User: Which surface of the target does this nanobody cover? The target is a cyanobacterial type II toxin of the PemK/MazF family.

Target sequence: MSEMIKFLSYGDIVLVALPSNQPQGHEQEGKKPAIIVGIPKGVTRYPLILLAPLTSKIGKWALENPLMYPKLSPRVDALPQESVVLLDQIRAVDVKRVISYLGSLTSNEYELIQNGLSKIFNINGA

Starting nanobody: QVQLVESGGGLVQAGGSLRLSCAASGFTFPILEMRWYRQAPGKEREWVAAIYGLNGNTYYADSVKGRFTISRDNAKNTVYLQMNSLKPEDTAVYYCNVLVRLSVFDTEDYWGQGTQVTVSA

Computed backbone of the complex, before any changes:
């Protein structure tokens, strides 16, 4: 297991360098804040983590689907603007793409994300 | 017992340099970030610099960028702040701060006692 993994946990808010895709679709790219939503355990082939990007560009699409787009309140030194988590854009990235630590969610805040994840992955018949 | 001990403060002329040290001991949890803060008389404590445990990346407040350098010696479990081109506005008590992860959703800050830096005109 990569030594870098011990510094990360699900629920961390991090700045990441998201790769450009070809063909380019609607996926987030560039340096974005993101929530770590998964860290593979045990012996793994590559040091990958799962994350969901954040955006402060909140439209009606987010307000009408709060399970897919959980809202996070502003917080000092991490998320100065109200933001939503883009659970429909979960992706695996190498830990080397993590740039900086912005903070960590509380368990109550992460529960919103867990609820959405259960729905997306159809866990517990969601 | 968790301890943070700052040293290296003092009186220096404007344009001079100082190097602050913070020796950390007693930590049994991963250190997520090591930071320096400062507080001038009558002002709120302000963040100065940080070093991220994951990758060693460093970050600075705009007011010190280019003049201050944070670094870490993992063998000595010590963080440093090299302060160059000091200005009277840098006069403050400087505090070492360490953020640790106690559990998945539980992080805790630890603070040193502070070290005085005084920059004379």
């Amino acid at each position: 297991m990569s030594e870098m993994i011990k510094f990360l946990s699900y629920g961390d808010i991090v700045l990441v360098a998201l790769p450009s895709n070809q063909p380019q679709g609607h996926e987030q790219e560039g340096k974005k804040p993101a929530i770590i939503v998964g860290i593979p355990k045990g012996v793994t082939r590559y040091p990958l983590i799962l994350l969901a990007p954040l955006t402060s560009k909140i439209g009606k699409w987010a307000l009408e689907n709060p399970l897919m787009y959980p809202k996070l309140s502003p917080r000092v030194d991490a998320l100065p603007q109200e933001s939503v988590v883009l659970l429909d854009q979960i992706r695996a990235v190498d830990v080397k793409r993590v740039i900086s630590y912005l903070g960590s969610l509380t368990s109550n805040e992460y529960e919103l994300i867990q609820n959405g994840l259960s729905k997306i992955f159809n866990i517990n018949g969601a | 017992q968790v301890q943070l001990v700052e040293s290296g403060g003092g009186l220096v002329q404007a344009g001079g340099s100082l190097r602050l040290s913070c020796a950390a001991s007693g930590f049994t949890f991963p250190i997520l970030e090591m930071r320096w803060y400062r507080q001038a008389p009558g002002k709120e404590r302000e963040w100065v610099a940080a070093i991220y445990g994951l990758n060693g990346n460093t970050y600075y407040a705009d007011s010190v960028k280019g003049r201050f350098t944070i670094s870490r010696d993992n063998a000595k479990n010590t963080v440093y702040l090299q302060m160059n081109s000091l200005k009277p506005e840098d006069t403050a008590v400087y505090y070492c701060n360490v953020l640790v992860r106690l559990s998945v959703f539980d992080t805790e800050d630890y603070w040193g006692q502070g070290t005085q830096v005084t920059v004379s005109a």

Expert: It covers the target's N-terminal stretch around Phe7, Tyr10 and Asp12, and the neighboring segment from Val98 to Tyr110, including an exposed strand. Numbering is sequential along each chain, not by an antibody scheme. Every structure and outcome here is computed, and none is measured.

User: Will the target be bound less tightly after p.Tyr52Leu/p.Tyr59Ile?

Expert: No, more tightly in the prediction, making this the current lead. In CDR2, Leu52 keeps target Val98 and Ser100 but releases Ile99 and Tyr101. Ile59 packs against target Ile99, replacing a backbone hydrogen bond, and binder Glu33 gains one to target Tyr101. Smaller aliphatic side chains may fit this strand better.

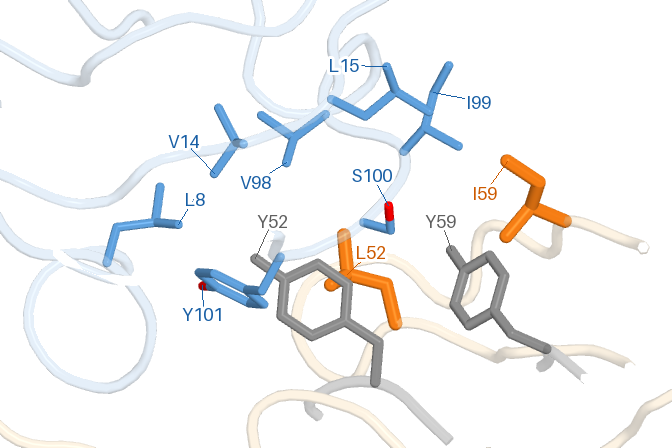
Edits p.Tyr52Leu/p.Tyr59Ile beside target Val98 to Tyr101, with old side chains gray, new ones orange and target residues blue. The close-ups each come from a single predicted structure, whose polar contacts are dashed; the text counts only contacts that most of the models share.

User: Sort p.Arg35Lys/p.Phe105Thr: stronger binder, weaker binder, or no change?

Expert: A much weaker predicted binder, with no reliable placement. Binder Arg35 only grazes target Tyr101, whereas Phe105 in CDR3 lies against target Tyr10, Thr106, Ser107 and Tyr110. Losing that ring is the likelier cause.

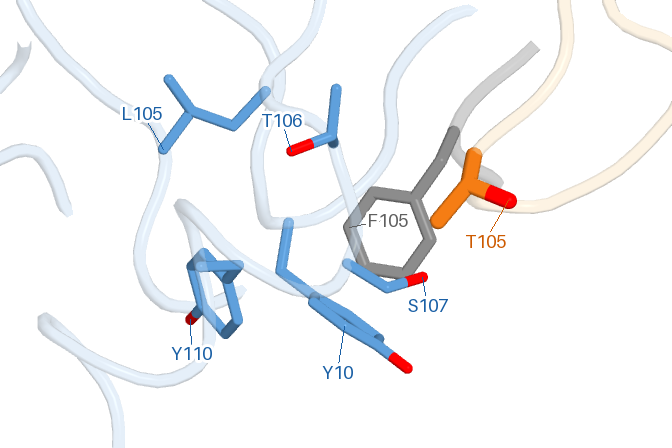
Edit p.Phe105Thr near target Tyr10 and Tyr110.

User: Is the p.Thr107Arg variant a poorer binder than the current lead?

Expert: Yes, it is predicted to be poorer. Binder Thr107 just brushes target Ser104; arginine packs there and hydrogen-bonds to target Tyr101. Those added contacts do not explain the decline.

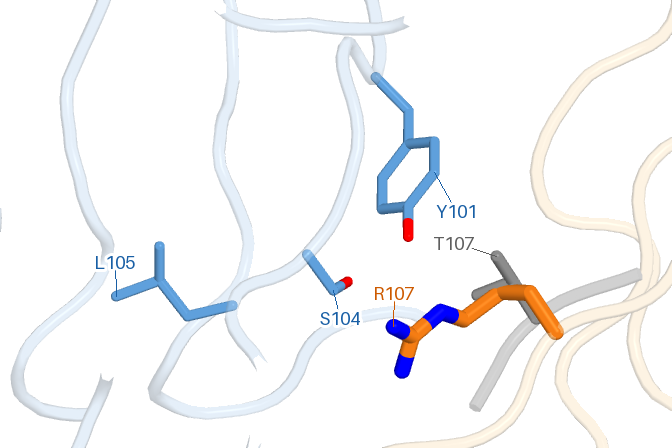
Edit p.Thr107Arg near target Tyr101 and Ser104.

User: Does p.Leu32Thr/p.Leu52Phe/p.Leu54Trp impair binding?

Expert: Yes, predicted binding is badly impaired, and the pose becomes uncertain. These three leucines cover target Phe7, Leu8, Val95, Val98, Ser100 and Tyr101. Threonine offers less nonpolar surface and the rings may crowd the patch, but the effects cannot be separated.

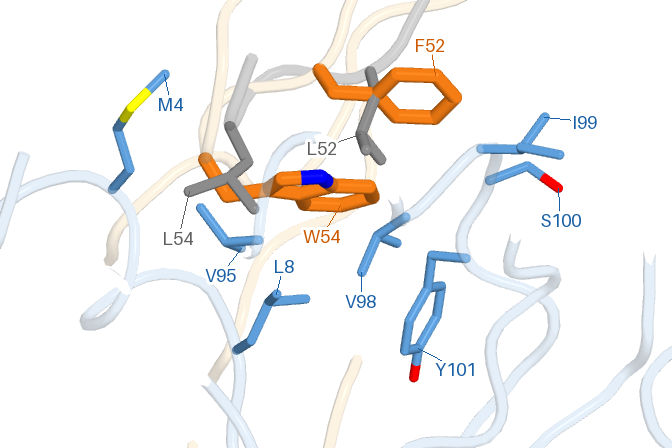
Edits p.Leu52Phe/p.Leu54Trp near target Leu8 and Val98.

User: Will p.Val104Leu loosen the grip?

Expert: Yes, the modelled grip is looser. Leucine still packs on target Tyr10, as valine does, and adds a backbone hydrogen bond to target Ser9. The contacts leave the loss unexplained.

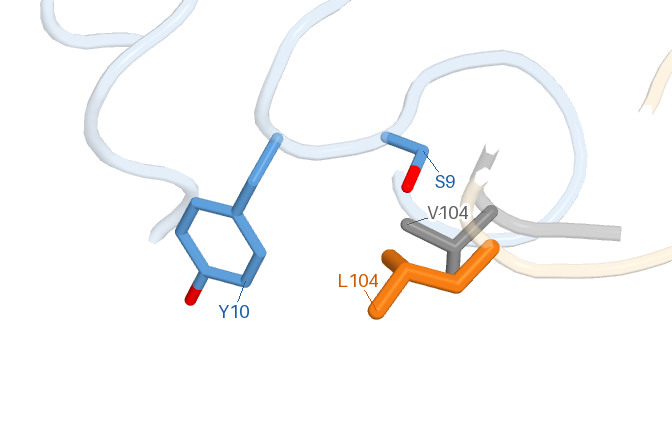
Edit p.Val104Leu near target Ser9 and Tyr10.

User: Where does p.Glu33Asp/p.Phe105Trp fall: stronger, weaker or unchanged?

Expert: Far weaker in the prediction, without a dependable pose. Aspartate may be too short for Glu33's hydrogen bond to the target Tyr101 backbone, and tryptophan too large for Phe105's site.

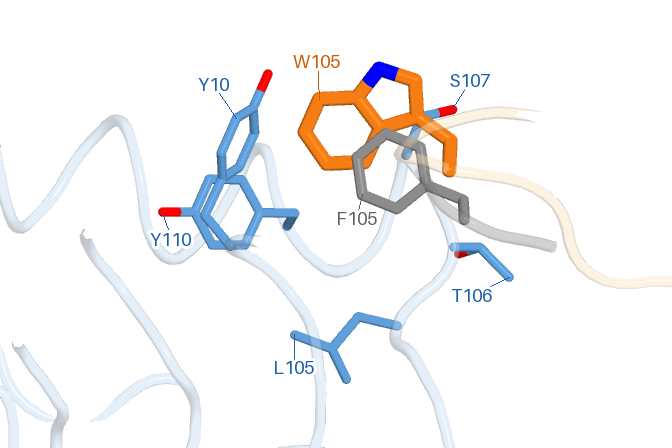
Edit p.Phe105Trp near target Tyr10 and Tyr110.

User: Does p.Leu32Asn/p.Phe105Leu make a poorer binder?

Expert: Yes, a far poorer one is predicted, with no trustworthy placement. Asparagine puts a polar amide where binder Leu32 meets target Phe7 and Tyr101, while leucine removes the ring beside target Tyr10 and Tyr110. Either could matter.

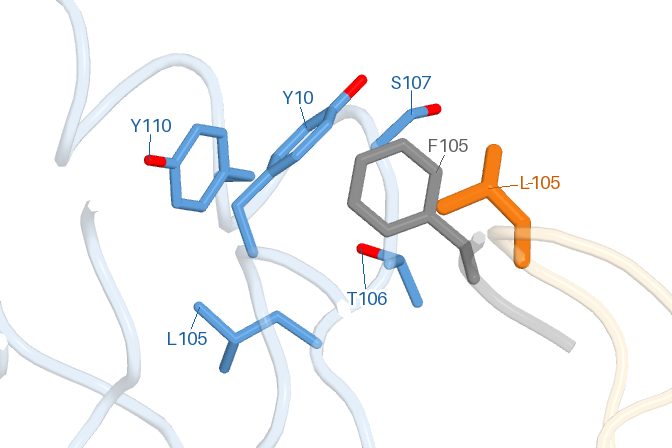
Edit p.Phe105Leu, laid onto the earlier pose, near target Tyr10 and Tyr110.

User: Is binding impaired by p.Leu52Phe/p.Ile59Tyr?

Expert: Yes, predicted binding is impaired. Phe52 adds contact with target Tyr101, and Tyr59 trades target Ile99 for Ser100. Binder Glu33, Asn55 and Asn57 each lose a backbone hydrogen bond, though Asn57 finds another. The rings may displace these polar partners.

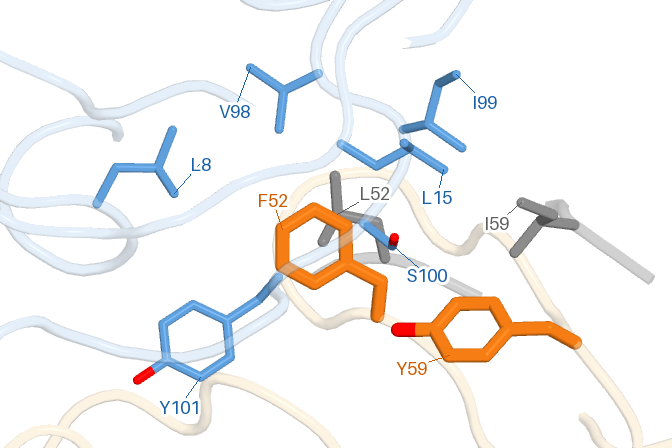
Edits p.Leu52Phe/p.Ile59Tyr near target Val98 to Tyr101.

User: Will the target be held less tightly after p.Gly53Arg/p.Thr107Arg?

Expert: No, more tightly by prediction, and this becomes the current lead. Arg53 packs on target Phe7, which glycine hardly reaches. Arg107 now forms a salt bridge with target Asp12 and hydrogen-bonds to target Ser104. Since Arg107 alone fares worse, the gain seems to need Arg53, perhaps by helping Arg107 find that acid.

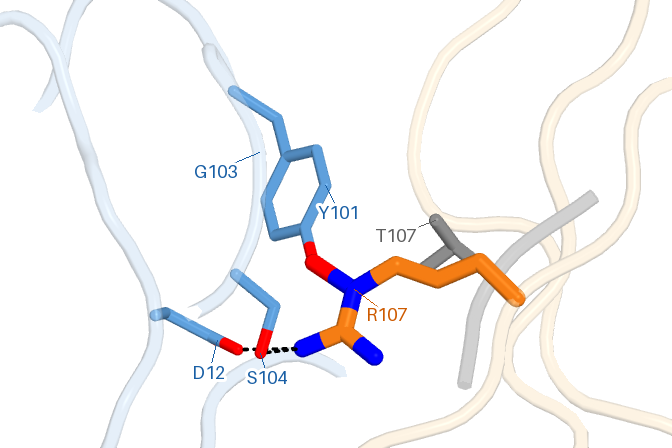
Edit p.Thr107Arg near target Asp12 and Ser104.

User: Stronger, weaker or unchanged with p.Leu52Phe/p.Asn55Lys?

Expert: Predicted to be much weaker, with the pose unresolved. Lysine lacks the compact amide with which binder Asn55 hydrogen-bonds to the backbone of target Val95 and Val98. Phe52, replacing a leucine that rests on the strand, again features in a setback, though never alone.

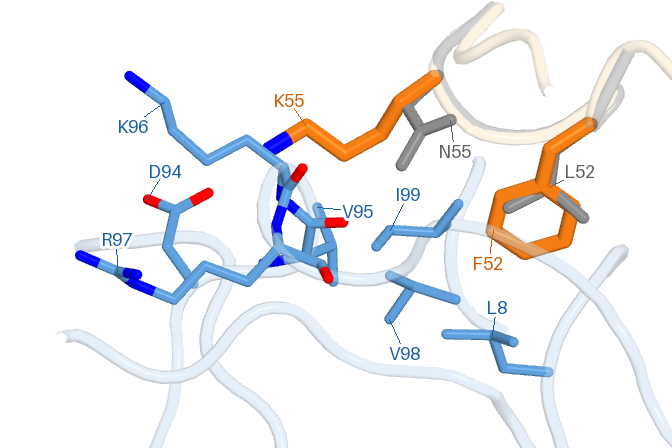
Edits p.Leu52Phe/p.Asn55Lys, laid onto the earlier pose, near target Val95 and Val98.

User: Is p.Glu33Leu/p.Arg107His a poorer binder than the current lead?

Expert: Yes, far poorer in the model. Leucine cannot make Glu33's hydrogen bond to the target Tyr101 backbone. His107 contacts that tyrosine instead of target Asp12 and Ser104, probably being too short and mostly uncharged.

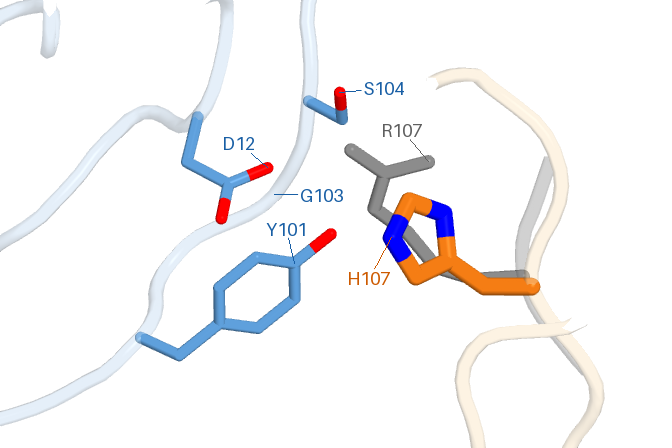
Edit p.Arg107His near target Asp12, Tyr101 and Ser104.

User: Does p.Arg53Ser/p.Asn57Met harm binding?

Expert: Yes, predicted binding suffers. Ser53 still touches target Phe7, but Met57 exchanges hydrogen bonds to the backbone of target Lys96 and Val98 for packing on Ser100. Binder Glu33 also loses its backbone bond, so weakened polar anchoring is a plausible cause.

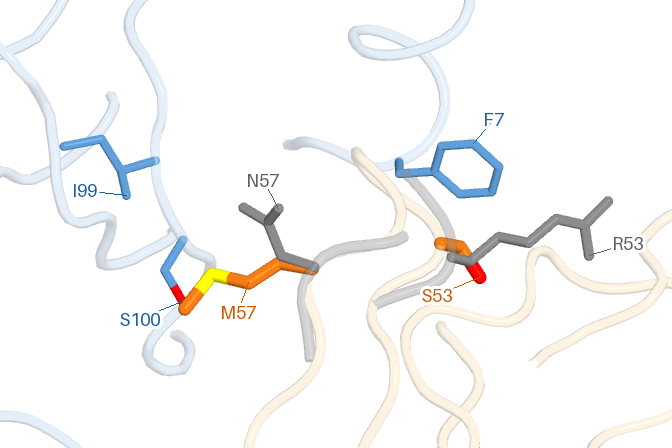
Edits p.Arg53Ser/p.Asn57Met, with the old binder laid onto the new pose, near target Phe7 and Ser100.

User: Will binding be looser after p.Leu99Tyr?

Expert: No, it is expected to be tighter, and this is now the current lead. Both residues pack on target Tyr101, but a ring probably offers a broader face. Binder Arg101 also gains a hydrogen bond to the target Phe7 backbone.

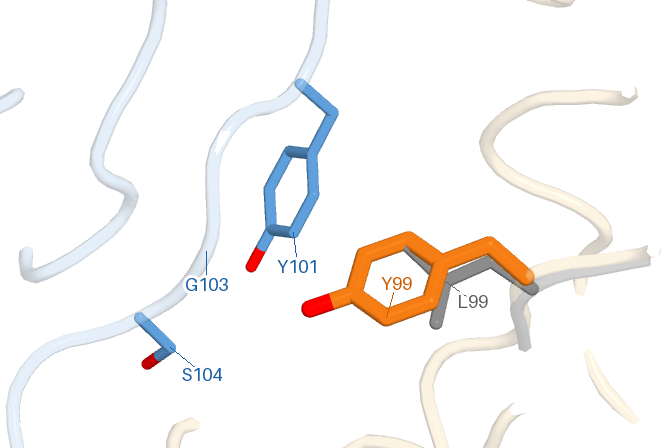
Edit p.Leu99Tyr near target Tyr101.

User: Which bin takes p.Ile59Leu/p.Arg101Trp: stronger, weaker or unchanged?

Expert: Much weaker, as predicted, and no pose is convincing. Tryptophan cannot reproduce binder Arg101's salt bridge to target Asp12 and may disturb its bond to the Phe7 backbone. Leucine also reshapes the contact with target Ile99.

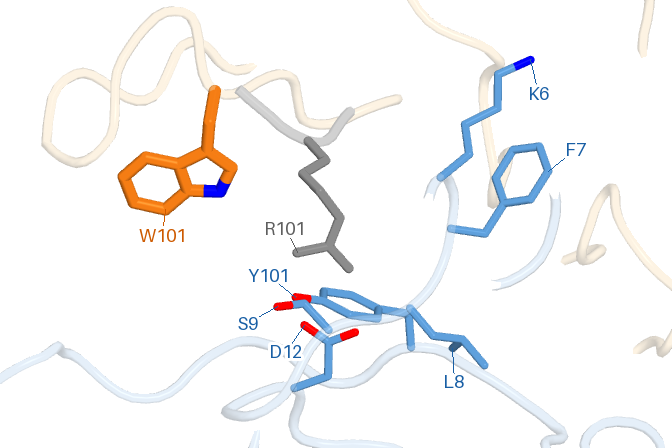
Edit p.Arg101Trp, laid onto the earlier pose, near target Phe7 and Asp12.

User: Is the p.Ile59Phe/p.Arg101Gln variant a poorer binder?

Expert: Yes, a far poorer predicted binder, again without a credible pose. Glutamine can hydrogen-bond but brings no charge to target Asp12, and phenylalanine adds bulk at target Ile99. Both Arg101 replacements accompany an Ile59 edit, so the blame stays shared.

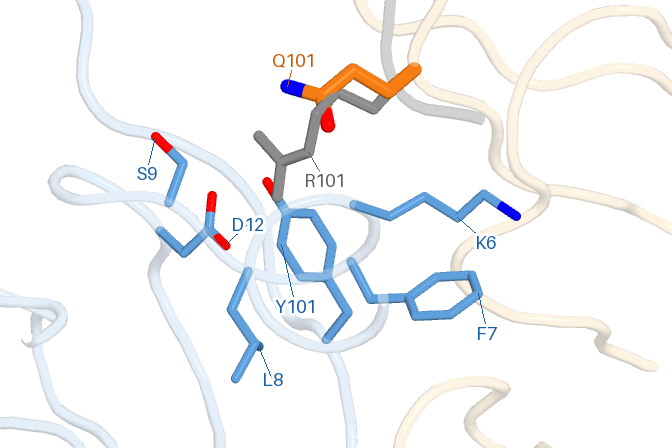
Edit p.Arg101Gln, laid onto the earlier pose, near target Phe7 and Asp12.

User: Does p.Phe29Ser/p.Val104Thr/p.Asp109Asn impair binding?

Expert: No, it improves predicted binding and becomes the current lead. Threonine, shaped like valine, keeps the packing on target Tyr10. Binder positions 29 and 109 make no lasting target contact before or after, so the contacts do not account for the gain.

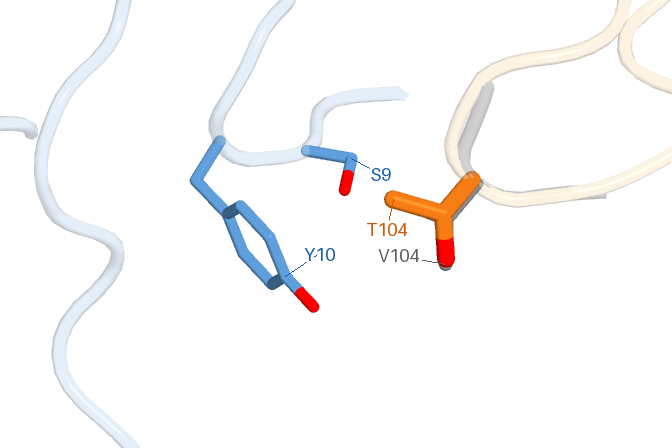
Edit p.Val104Thr near target Ser9 and Tyr10.

User: Will the target be bound less tightly after p.Pro30Ile/p.Asp106Gly/p.Glu108Ala?

Expert: No, about equally tightly in the prediction, so the current lead stays. Ile30 reaches target Lys6 and Phe7, unlike proline, but binder Thr104 and Phe105 lose target Tyr10, perhaps offsetting that. The other two positions remain off the interface.

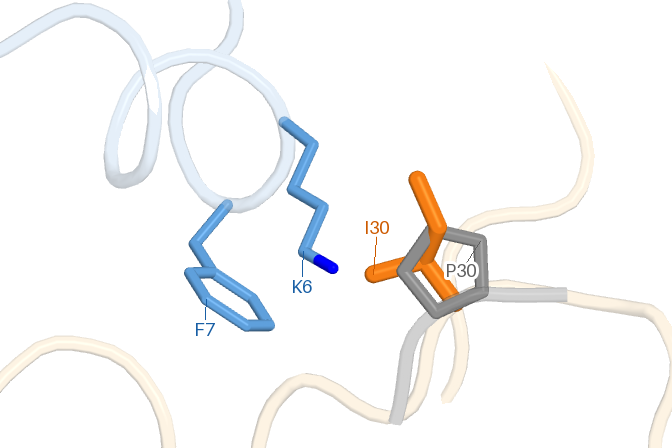
Edit p.Pro30Ile near target Lys6 and Phe7.

User: And p.Pro30Ile/p.Met34Glu/p.Asp106Gly: stronger, weaker or unchanged?

Expert: Essentially no predicted change, and the edits are not kept. Ile30 adds the same packing, while binder positions 34 and 106 have no steady contact. Binder Arg101 shifts its backbone bond from target Phe7 to Lys6 and loses Asp12, so that salt bridge appears dispensable here.

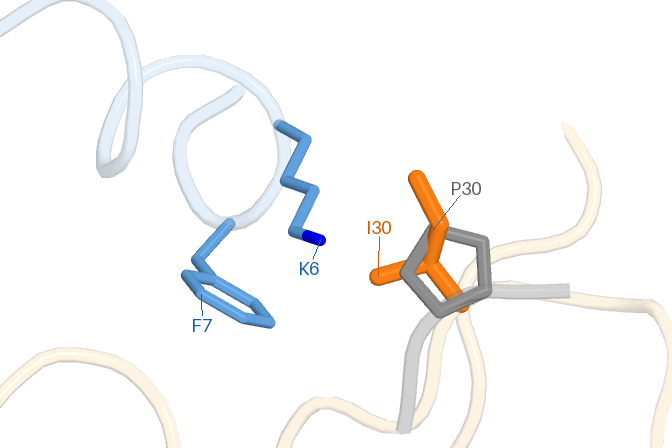
Edit p.Pro30Ile beside target Lys6 and Phe7.

User: Which design is best overall?

Expert: The one carrying p.Phe29Ser/p.Tyr52Leu/p.Gly53Arg/p.Tyr59Ile/p.Leu99Tyr/p.Val104Thr/p.Thr107Arg/p.Asp109Asn. It is predicted to bind far better than the start, with a confidently modelled interface.

Its sequence: QVQLVESGGGLVQAGGSLRLSCAASGFTSPILEMRWYRQAPGKEREWVAAILRLNGNTIYADSVKGRFTISRDNAKNTVYLQMNSLKPEDTAVYYCNVYVRLSTFDRENYWGQGTQVTVSA

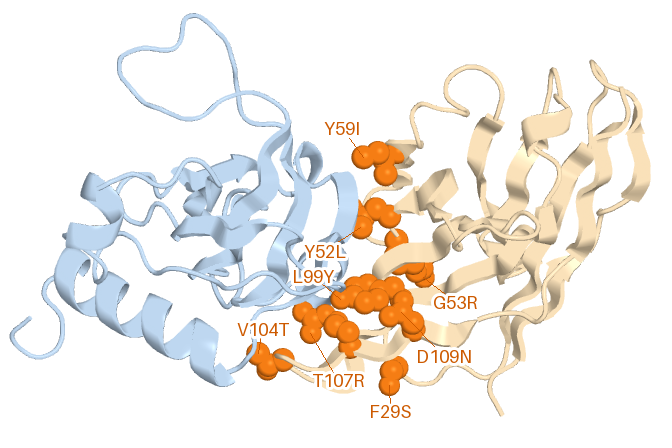
The whole final complex, target pale blue and binder pale orange, with side chains that differ from the start as orange spheres.

User: What does this target want from a binder?

Expert: The predictions favor aliphatic side chains at binder positions 32, 52, 54 and 59, covering target Phe7, Leu8 and Val98 to Tyr101, with Glu33, Asn55 and Asn57 hydrogen-bonding to the target backbone. They favor rings at binder Tyr99, against target Tyr101, and Phe105, beside target Tyr10 and Tyr110, along with a small branched residue at binder 104. Target Asp12 suits binder Arg101 and Arg107, the latter when accompanied by Arg53 on target Phe7.

They disfavor rings at binder 52 and 59, leucine at 104, and replacing Leu32, Arg101, Phe105 or the backbone-binding residues. Most of those warnings come from combined edits, so each position's share is uncertain, and extra contacts alone do not ensure better predicted binding.